An exposed tryptophan, just ahead of the Cys-Pro-Pro-Cys motif, is the landmark of this site on thioredoxin H5 from Arabidopsis thaliana. The binder is an antibody Fv. Every structure and outcome here is computed, with no affinity measurement behind it.

Target: AGEGEVIACHTLEVWNEKVKDANESKKLIVIDFTASWCPPCRFIAPVFAEMAKKFTNVVFFKIDVDELQAVAQEFKVEAMPTFVFMKEGNIIDRVVGAAKDEINEKLMKHGGLVASA

Starting design: VH: QVQLQQSGPRLVRPSQTLSLTCAISGDSISSRKVFWSWIRQSPSRGLEWLGRTYLFLSWKNDYAVSVKSRITVNPDTSRNQFTLQLNSVTPEDTALYYCARNGSKKDDGYLGFDYWGQGTLVTVSS VL: QSALTQPASVSGSPGQSITISCTGTSSDVVFLDFVSWYQQHPDKAPKVLLYEVSKRPSGVSSRFSGSKSGNTASLTISGLQAEDQADYHCSSFTLGNEVVFGGGTKLTVL

Here is the predicted structure of the unmutated complex.
Amino acid sequence: AGEGEVIACHTLEVWNEKVKDANESKKLIVIDFTASWCPPCRFIAPVFAEMAKKFTNVVFFKIDVDELQAVAQEFKVEAMPTFVFMKEGNIIDRVVGAAKDEINEKLMKHGGLVASA
Amino acid sequence: QVQLQQSGPRLVRPSQTLSLTCAISGDSISSRKVFWSWIRQSPSRGLEWLGRTYLFLSWKNDYAVSVKSRITVNPDTSRNQFTLQLNSVTPEDTALYYCARNGSKKDDGYLGFDYWGQGTLVTVSS
Amino acid sequence: QSALTQPASVSGSPGQSITISCTGTSSDVVFLDFVSWYQQHPDKAPKVLLYEVSKRPSGVSSRFSGSKSGNTASLTISGLQAEDQADYHCSSFTLGNEVVFGGGTKLTVL
Repeated sequence: AGEGEVIACHTLEVWNEKVKDANESKKLIVIDFTASWCPPCRFIAPVFAEMAKKFTNVVFFKIDVDELQAVAQEFKVEAMPTFVFMKEGNIIDRVVGAAKDEINEKLMKHGGLVASA
Repeated sequence: QVQLQQSGPRLVRPSQTLSLTCAISGDSISSRKVFWSWIRQSPSRGLEWLGRTYLFLSWKNDYAVSVKSRITVNPDTSRNQFTLQLNSVTPEDTALYYCARNGSKKDDGYLGFDYWGQGTLVTVSS
Repeated sequence: QSALTQPASVSGSPGQSITISCTGTSSDVVFLDFVSWYQQHPDKAPKVLLYEVSKRPSGVSSRFSGSKSGNTASLTISGLQAEDQADYHCSSFTLGNEVVFGGGTKLTVL
């Protein structure tokens, strides 16, 4: 995974490493808690990937709740999809549901930078 | 092999609570990636999804906005069944009630409502 | 009111092809990428014919096919047979993950 991409974390070890690095960078983090059985999750996934290309100074993660249940529990995920916004280890916002306009609004609000044309 | 068997009263007085049970065989109510739903059908409204229960980290419910204030759907893991309770019924709640499974198996995608109960016609009248 | 609109009835003769439409009110309200179709004979529970627009469960005849264009999903039945006479329902999901059904279409085989 590189800049402008959604980072899929499939194991706790990879998640712990990647989230630590992202928090140390002091960049805004947004996490898509998703599941393959969730139609709104499947709808929003390509939209989220396009947002990652636009907000290159934001770290985008994707976590499948069936793969990493303990992480979903830690972040108190109650519905699918849930987008958690985090900075320097602190949860600062969340969006529940495939609300693309609200996700974009929160990306702008919390200091995300849109990539230059 | 999955079968859903419905039971419950077929006549309910206005203002009372409509209660139905759906017993599951050939699958577990605690199966992941499936939803256990109640759907009703009437000539004036067609098929109408009412709500569901499912296991996601803990037991969860989603209810249709139209009945949200009156409905409860409860799992019973010890008996492998789930129930519908619809409070304060009126004659407009007269319908054929179905329970159904909405399956999304790991590699099969969304199978829609792949298993249905036999249906229970519930009449609401004095 | 249903967020999915179907014609009330359609008819065809044996051997013909017929198409049943299912139109959403808006792409932001109803996911037409997840349309499923159900066949319902009198006094029977619905039976799933198609899911995810065009996928067929094992045991469903290839005479049933599905497609989507814009805000409309379609069920096509080719080689119409007498036993195809039934009600047909479309269904999908909202962004709020509620299930919605179309009003149903009565197919008469002449």

The prefixes H: and L: mark the binder's heavy and light chains, and unprefixed residues belong to the target. Numbering is sequential along each chain and follows no antibody scheme.

At the start, H:Lys33, H:Phe35 and H:Phe56 gather around Trp37, while the light chain covers Pro39, Pro40 and Phe43. Salt bridges join H:Arg32 to Asp66, H:Lys60 to Glu78, L:Asp28 to Lys100 and L:Glu52 to Arg42. Each mutant is built from and compared with the baseline, the best design so far.

## Mutant 1

With H:F56T and H:S104D, the design ranks worse, and the starting design remains the baseline. In CDR-H2, H:Phe56 spans Trp37, Val65, Val77, Glu78 and Met80, a largely nonpolar patch. Threonine leaves that patch and hydrogen-bonds to Asp66. In CDR-H3, H:Ser104 only grazes Trp37, and aspartate finds no lasting partner.

The binder shifts, gaining contacts that include a backbone hydrogen bond between L:Leu95 and Ala98, but losing the H:Arg32 salt bridge and the contact of H:Lys33 with Trp37. The new polar bonds probably do not repay the loss of a buried ring.

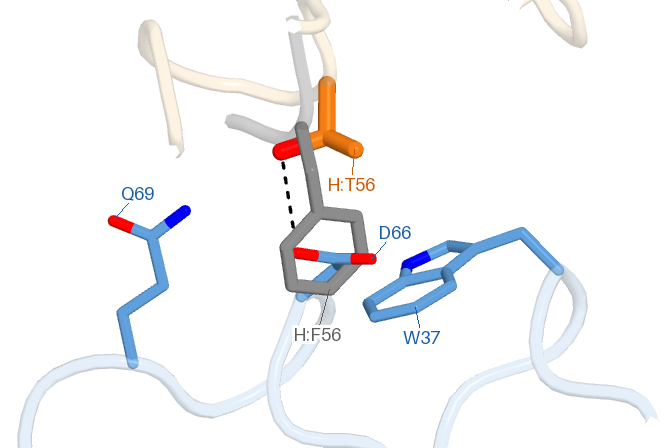
H:F56T near Trp37, Asp66 and Gln69, with the old binder laid onto the new pose, the old side chain gray, the new one orange and target residues blue. Only one of the repeated predictions is pictured each time, with dashes for its possible hydrogen bonds; the discussion ignores those that don't recur across predictions.

## Mutant 2

H:L57F and L:N97W go in together, and predicted affinity rises, making this the baseline. In CDR-L3, L:Asn97 reaches only Pro40, whereas tryptophan lies along Trp37, Cys38, Pro39 and Pro40. A broad indole suits this surface, since proline rings stack well against aromatic faces. H:Phe57 meets the same helix residues as leucine: Gln69, Ala72 and Gln73. Either replacement could supply the gain.

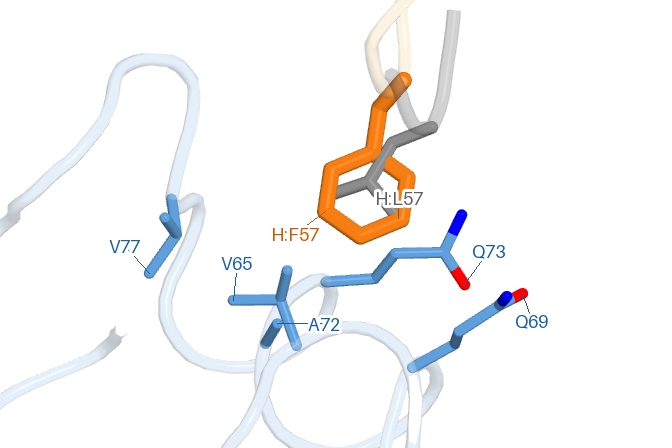
H:L57F beside Gln69, Ala72 and Gln73.

## Mutant 3

Pairing H:F57L with L:F31L leaves the ranking about level, so neither is kept. Leucine at H:57 retains Gln69 and Gln73 but loses Ala72. In CDR-L1, L:Phe31 touches only Phe43, and leucine adds Pro39 and Pro40. Both replacements may be neutral, or a loss may cancel a gain.

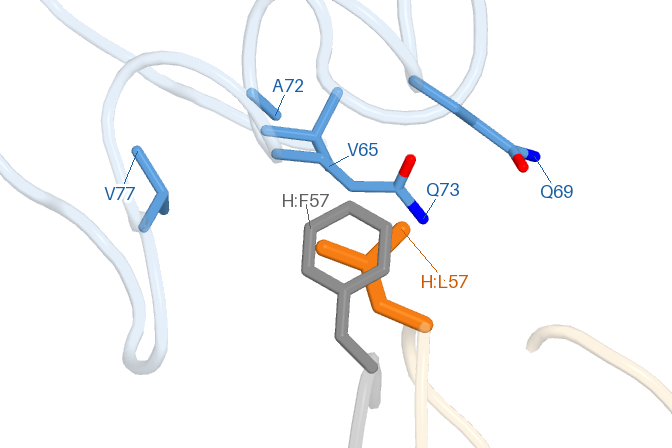
H:F57L beside Gln69, Ala72 and Gln73.

## Mutant 4

After H:K60A and L:F34K, predicted affinity falls steeply, and the baseline stands. H:Lys60 pairs with the charge of Glu78 and hydrogen-bonds to its backbone, and alanine can do neither. L:Phe34, in CDR-L1, rests against Pro39 and Arg42. Lysine gives up the proline and brings a positive charge close to the arginine.

The salt bridge from L:Glu52 to Arg42 also disappears, as does the contact of H:Ser104 with Trp37. Lost attraction and added repulsion plausibly both contribute.

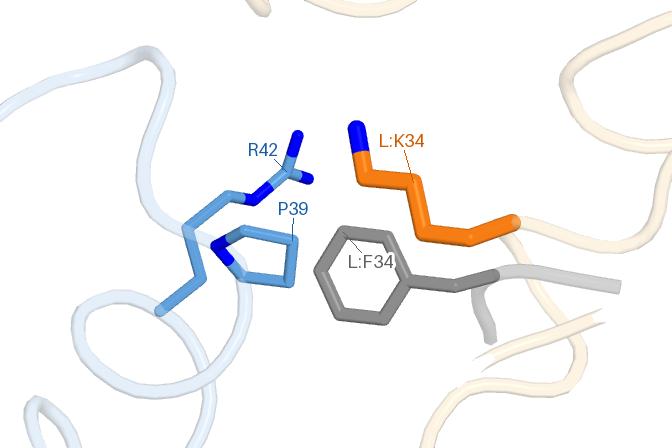
L:F34K next to Pro39 and Arg42.

## Mutant 5

The mutant carrying H:R32H and L:W97L ranks far worse and is dropped. In the baseline, H:Arg32 of CDR-H1 pairs with Asp66, and L:Trp97 covers Trp37 through Pro40. Histidine is shorter than arginine and mostly uncharged, and leucine offers less surface than tryptophan. However, the mutant cannot be placed reliably on the target, so there are no new contacts to test either explanation.

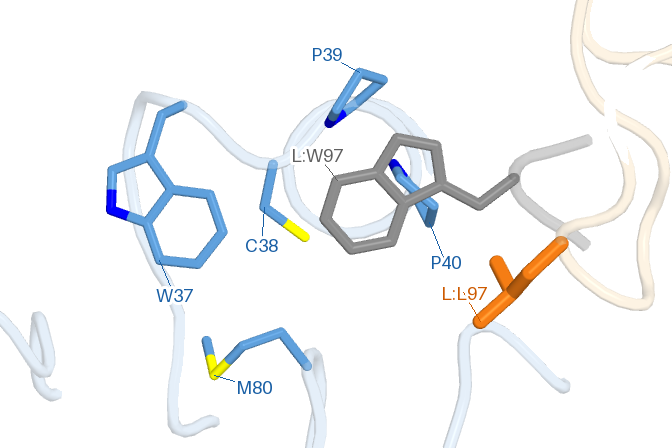
L:W97L with Trp37, Cys38, Pro39, Pro40 and Met80.

## Mutant 6

H:F57M combined with L:W97N ranks worse, leaving the baseline in place. Methionine keeps Ala72 and Gln73 but loses Gln69, and asparagine again reaches only Pro40. Reduced coverage of the Trp37 loop is a likely cause, though both positions give up an aromatic ring at once.

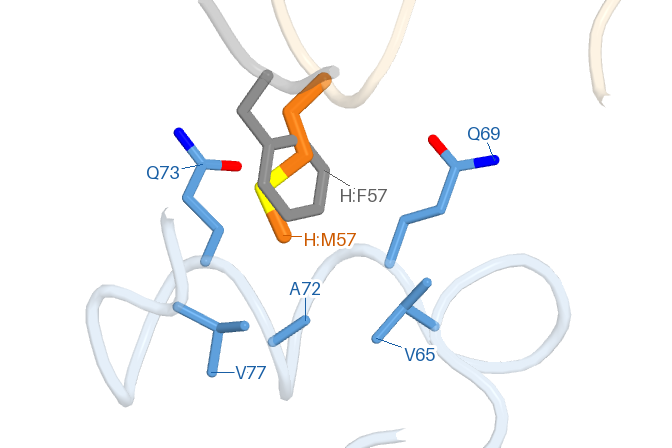
H:F57M beside Gln69, Ala72 and Gln73.

## Mutant 7

With L:F31L alone, predicted affinity rises, and the replacement enters the baseline. Leucine keeps Phe43 and adds Pro39, perhaps because a compact branched chain fits between them more easily than a rigid ring. The same replacement brings no net gain alongside H:F57L in mutant 3, which suggests that phenylalanine is preferred to leucine at H:57.

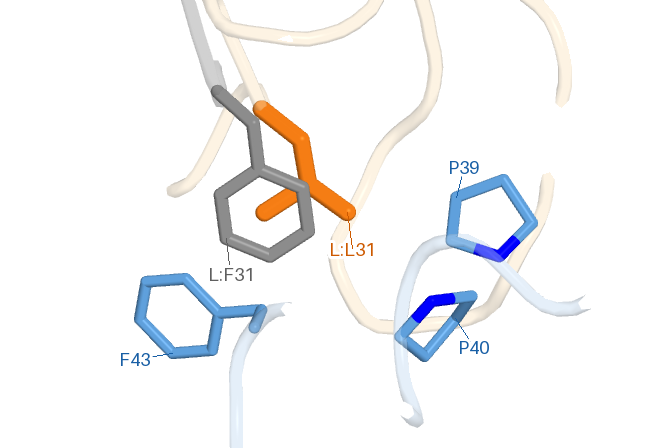
L:F31L near Pro39, Pro40 and Phe43.

## Mutant 8

H:F35T, L:L31V and L:E52L together leave predicted affinity essentially unchanged and are not carried forward. Threonine at H:35 still touches Trp37, while the shorter valine at L:31 keeps Phe43 but loses Pro39. In CDR-L2, leucine at L:52 trades the salt bridge for nonpolar contact with Arg42.

Elsewhere, H:Tyr54 gains Trp37, H:Phe56 gains Ala79, and the backbone of H:Gly109 hydrogen-bonds to Arg42, while H:Tyr110 leaves Pro39. These gains may offset the losses.

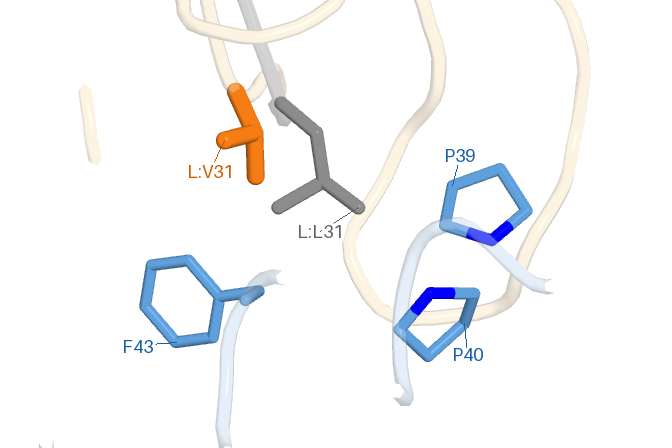
L:L31V near Pro39, Pro40 and Phe43.

## Mutant 9

The single replacement L:F93Y ranks about even with the baseline and is set aside. Either ring at this CDR-L3 position sits against Pro39, and the added hydroxyl finds no evident partner. H:Tyr110 loses its contact with Pro39 at no apparent net cost.

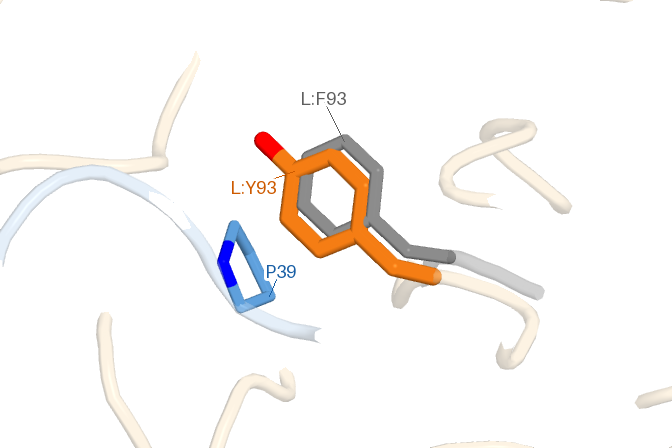
L:F93Y against Pro39.

## Mutant 10

When H:F56L, H:F57Y and L:F34L are combined, predicted affinity falls, so the baseline holds. Leucine at H:56 keeps Trp37 and Met80 but no longer reaches Val65, Val77 or Glu78. H:Tyr57 retains the helix contacts and adds a hydrogen bond to the Val65 backbone, and L:Leu34 still meets Pro39 and Arg42. Incomplete filling at H:56 is the most visible explanation, although this mutant does not isolate it.

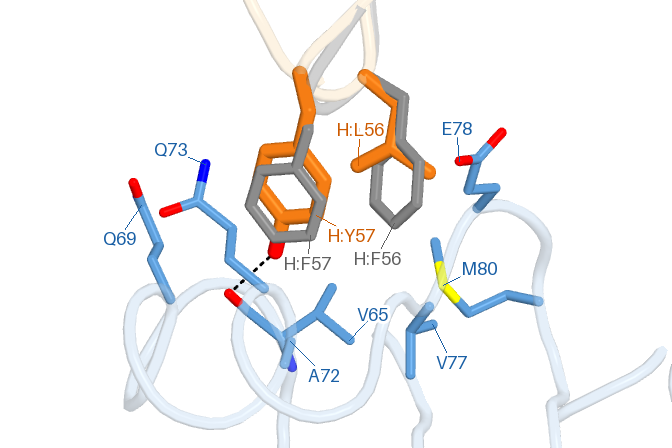
H:F56L and H:F57Y among Val65, Gln69, Ala72, Gln73, Val77, Glu78 and Met80.

## Mutant 11

The combination of H:L111F, L:F93Y and L:L95V ranks better and becomes the baseline. In CDR-L3, L:Leu95 touches Phe43, whereas valine meets both Phe43 and Ala98. L:Tyr93 stays against Pro39, and that replacement alone is neutral in mutant 9. Neither residue at H:111 makes lasting contact with the target. The valine's added nonpolar contact is a plausible source of the gain, but an indirect effect of H:Phe111 on CDR-H3 remains possible.

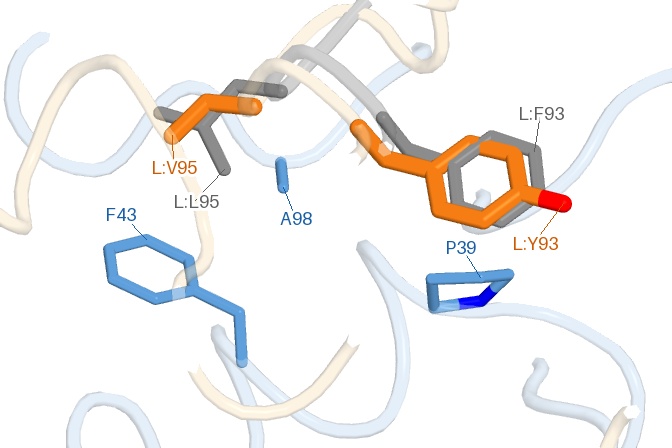
L:L95V and L:F93Y with Pro39, Phe43 and Ala98.

## Mutant 12

On its own, H:F56S ranks far worse and is discarded. Of the patch that phenylalanine covers, serine retains only Trp37. The binder shifts, H:Phe57 comes away from Ala72 and Gln73, and H:Lys60 loses its hydrogen bond to the Glu78 backbone. Here the loss traces to a single replacement. In line with the threonine and leucine mutants, it suggests that the ring both fills the patch and positions the rest of CDR-H2.

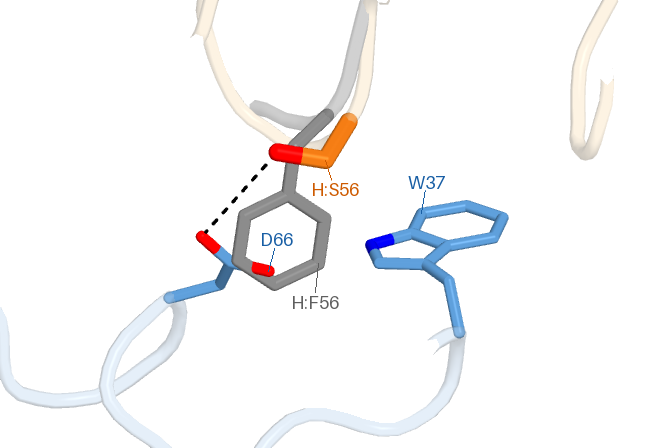
H:F56S near Trp37 and Asp66, with the old binder laid onto the new pose.

## Mutant 13

L:Y93F, L:V95L and L:W97N restore the starting CDR-L3, and predicted affinity falls sharply. The baseline is retained. L:Phe93 still meets Pro39, but L:Leu95 loses Ala98. L:Trp97, which now reaches Met80 as well as Trp37 through Pro40, gives way to an asparagine touching only Pro40.

H:Lys60 also loses its hydrogen bond to the Glu78 backbone. New contacts from H:Ser104 to Trp37 and from L:Leu31 to Pro40 apparently cannot compensate.

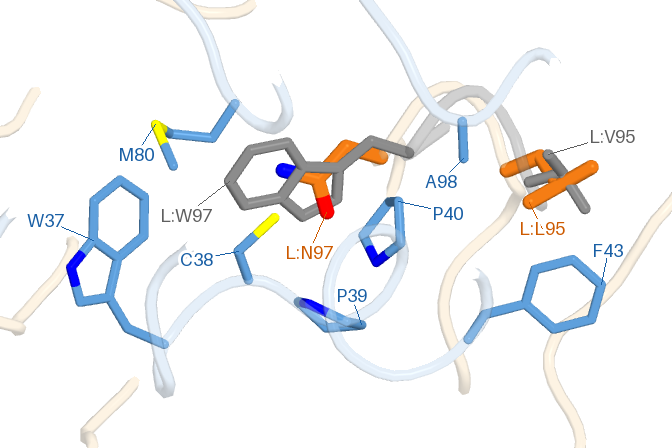
L:W97N and L:V95L with Trp37 through Pro40, Phe43, Met80 and Ala98.

## Mutant 14

With H:K33G, L:V95L and L:W97N, the design ranks far worse, and none of them is kept. Glycine removes the CDR-H1 side chain that lies against Trp37. As in mutant 13, L:Leu95 loses Ala98, L:Asn97 keeps only Pro40, and H:Lys60 releases the Glu78 backbone. H:Arg32 settles against Asp66 and L:Leu31 against Pro40. The replacements shared by the two mutants are the likeliest cause, and the cost of the glycine cannot be separated from theirs.

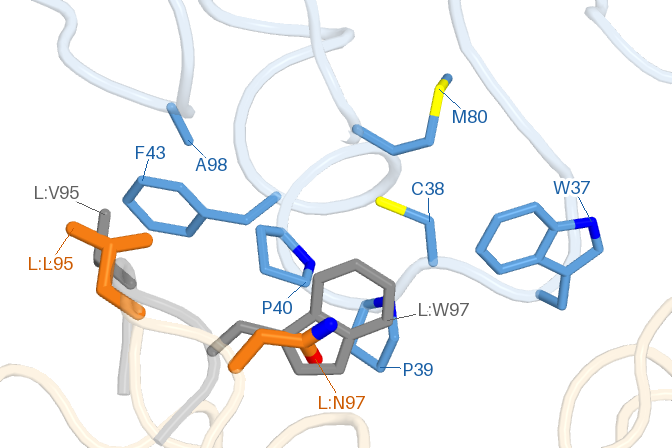
L:W97N and L:V95L in this mutant, near Trp37 through Pro40, Phe43, Met80 and Ala98.

## What the target wants

The best design overall is mutant 11, which ranks far better than the start and has a confidently predicted interface. It carries H:L57F, H:L111F, L:F31L, L:F93Y, L:L95V and L:N97W.

Final design: VH: QVQLQQSGPRLVRPSQTLSLTCAISGDSISSRKVFWSWIRQSPSRGLEWLGRTYLFFSWKNDYAVSVKSRITVNPDTSRNQFTLQLNSVTPEDTALYYCARNGSKKDDGYFGFDYWGQGTLVTVSS VL: QSALTQPASVSGSPGQSITISCTGTSSDVVLLDFVSWYQQHPDKAPKVLLYEVSKRPSGVSSRFSGSKSGNTASLTISGLQAEDQADYHCSSYTVGWEVVFGGGTKLTVL

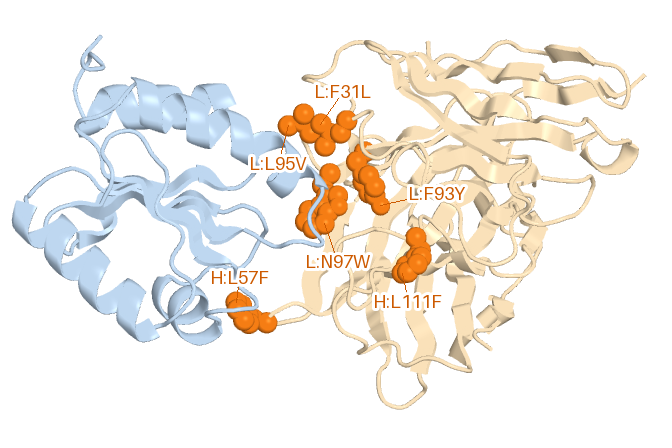
The whole final complex, with the target pale blue, the binder pale orange and side chains that differ from the start as orange spheres.

The predictions favor large aromatic residues around Trp37. The clearest case is H:Phe56, which also covers Val65, Val77, Glu78 and Met80. L:Trp97 spans Trp37 through Pro40 and reaches Met80, and every mutant that removes it ranks worse, though it is never changed alone. H:Phe57 appears to suit the helix from Gln69 to Gln73.

Around Phe43, the predictions favor smaller aliphatic side chains: leucine at L:31 and, less certainly, valine at L:95. Against Pro39, L:93 accepts phenylalanine or tyrosine. The final design also keeps L:Phe34 beside Pro39 and Arg42, H:Lys60 bonded to the Glu78 backbone, and acidic partners for Arg42 and Lys100, although L:Glu52 and H:Phe35 look replaceable in at least one combination.

The changes to avoid, on these predictions, are shrinking H:56 or L:97 and, on the evidence of one combined mutant, removing H:Lys60 or placing a positive charge beside Arg42.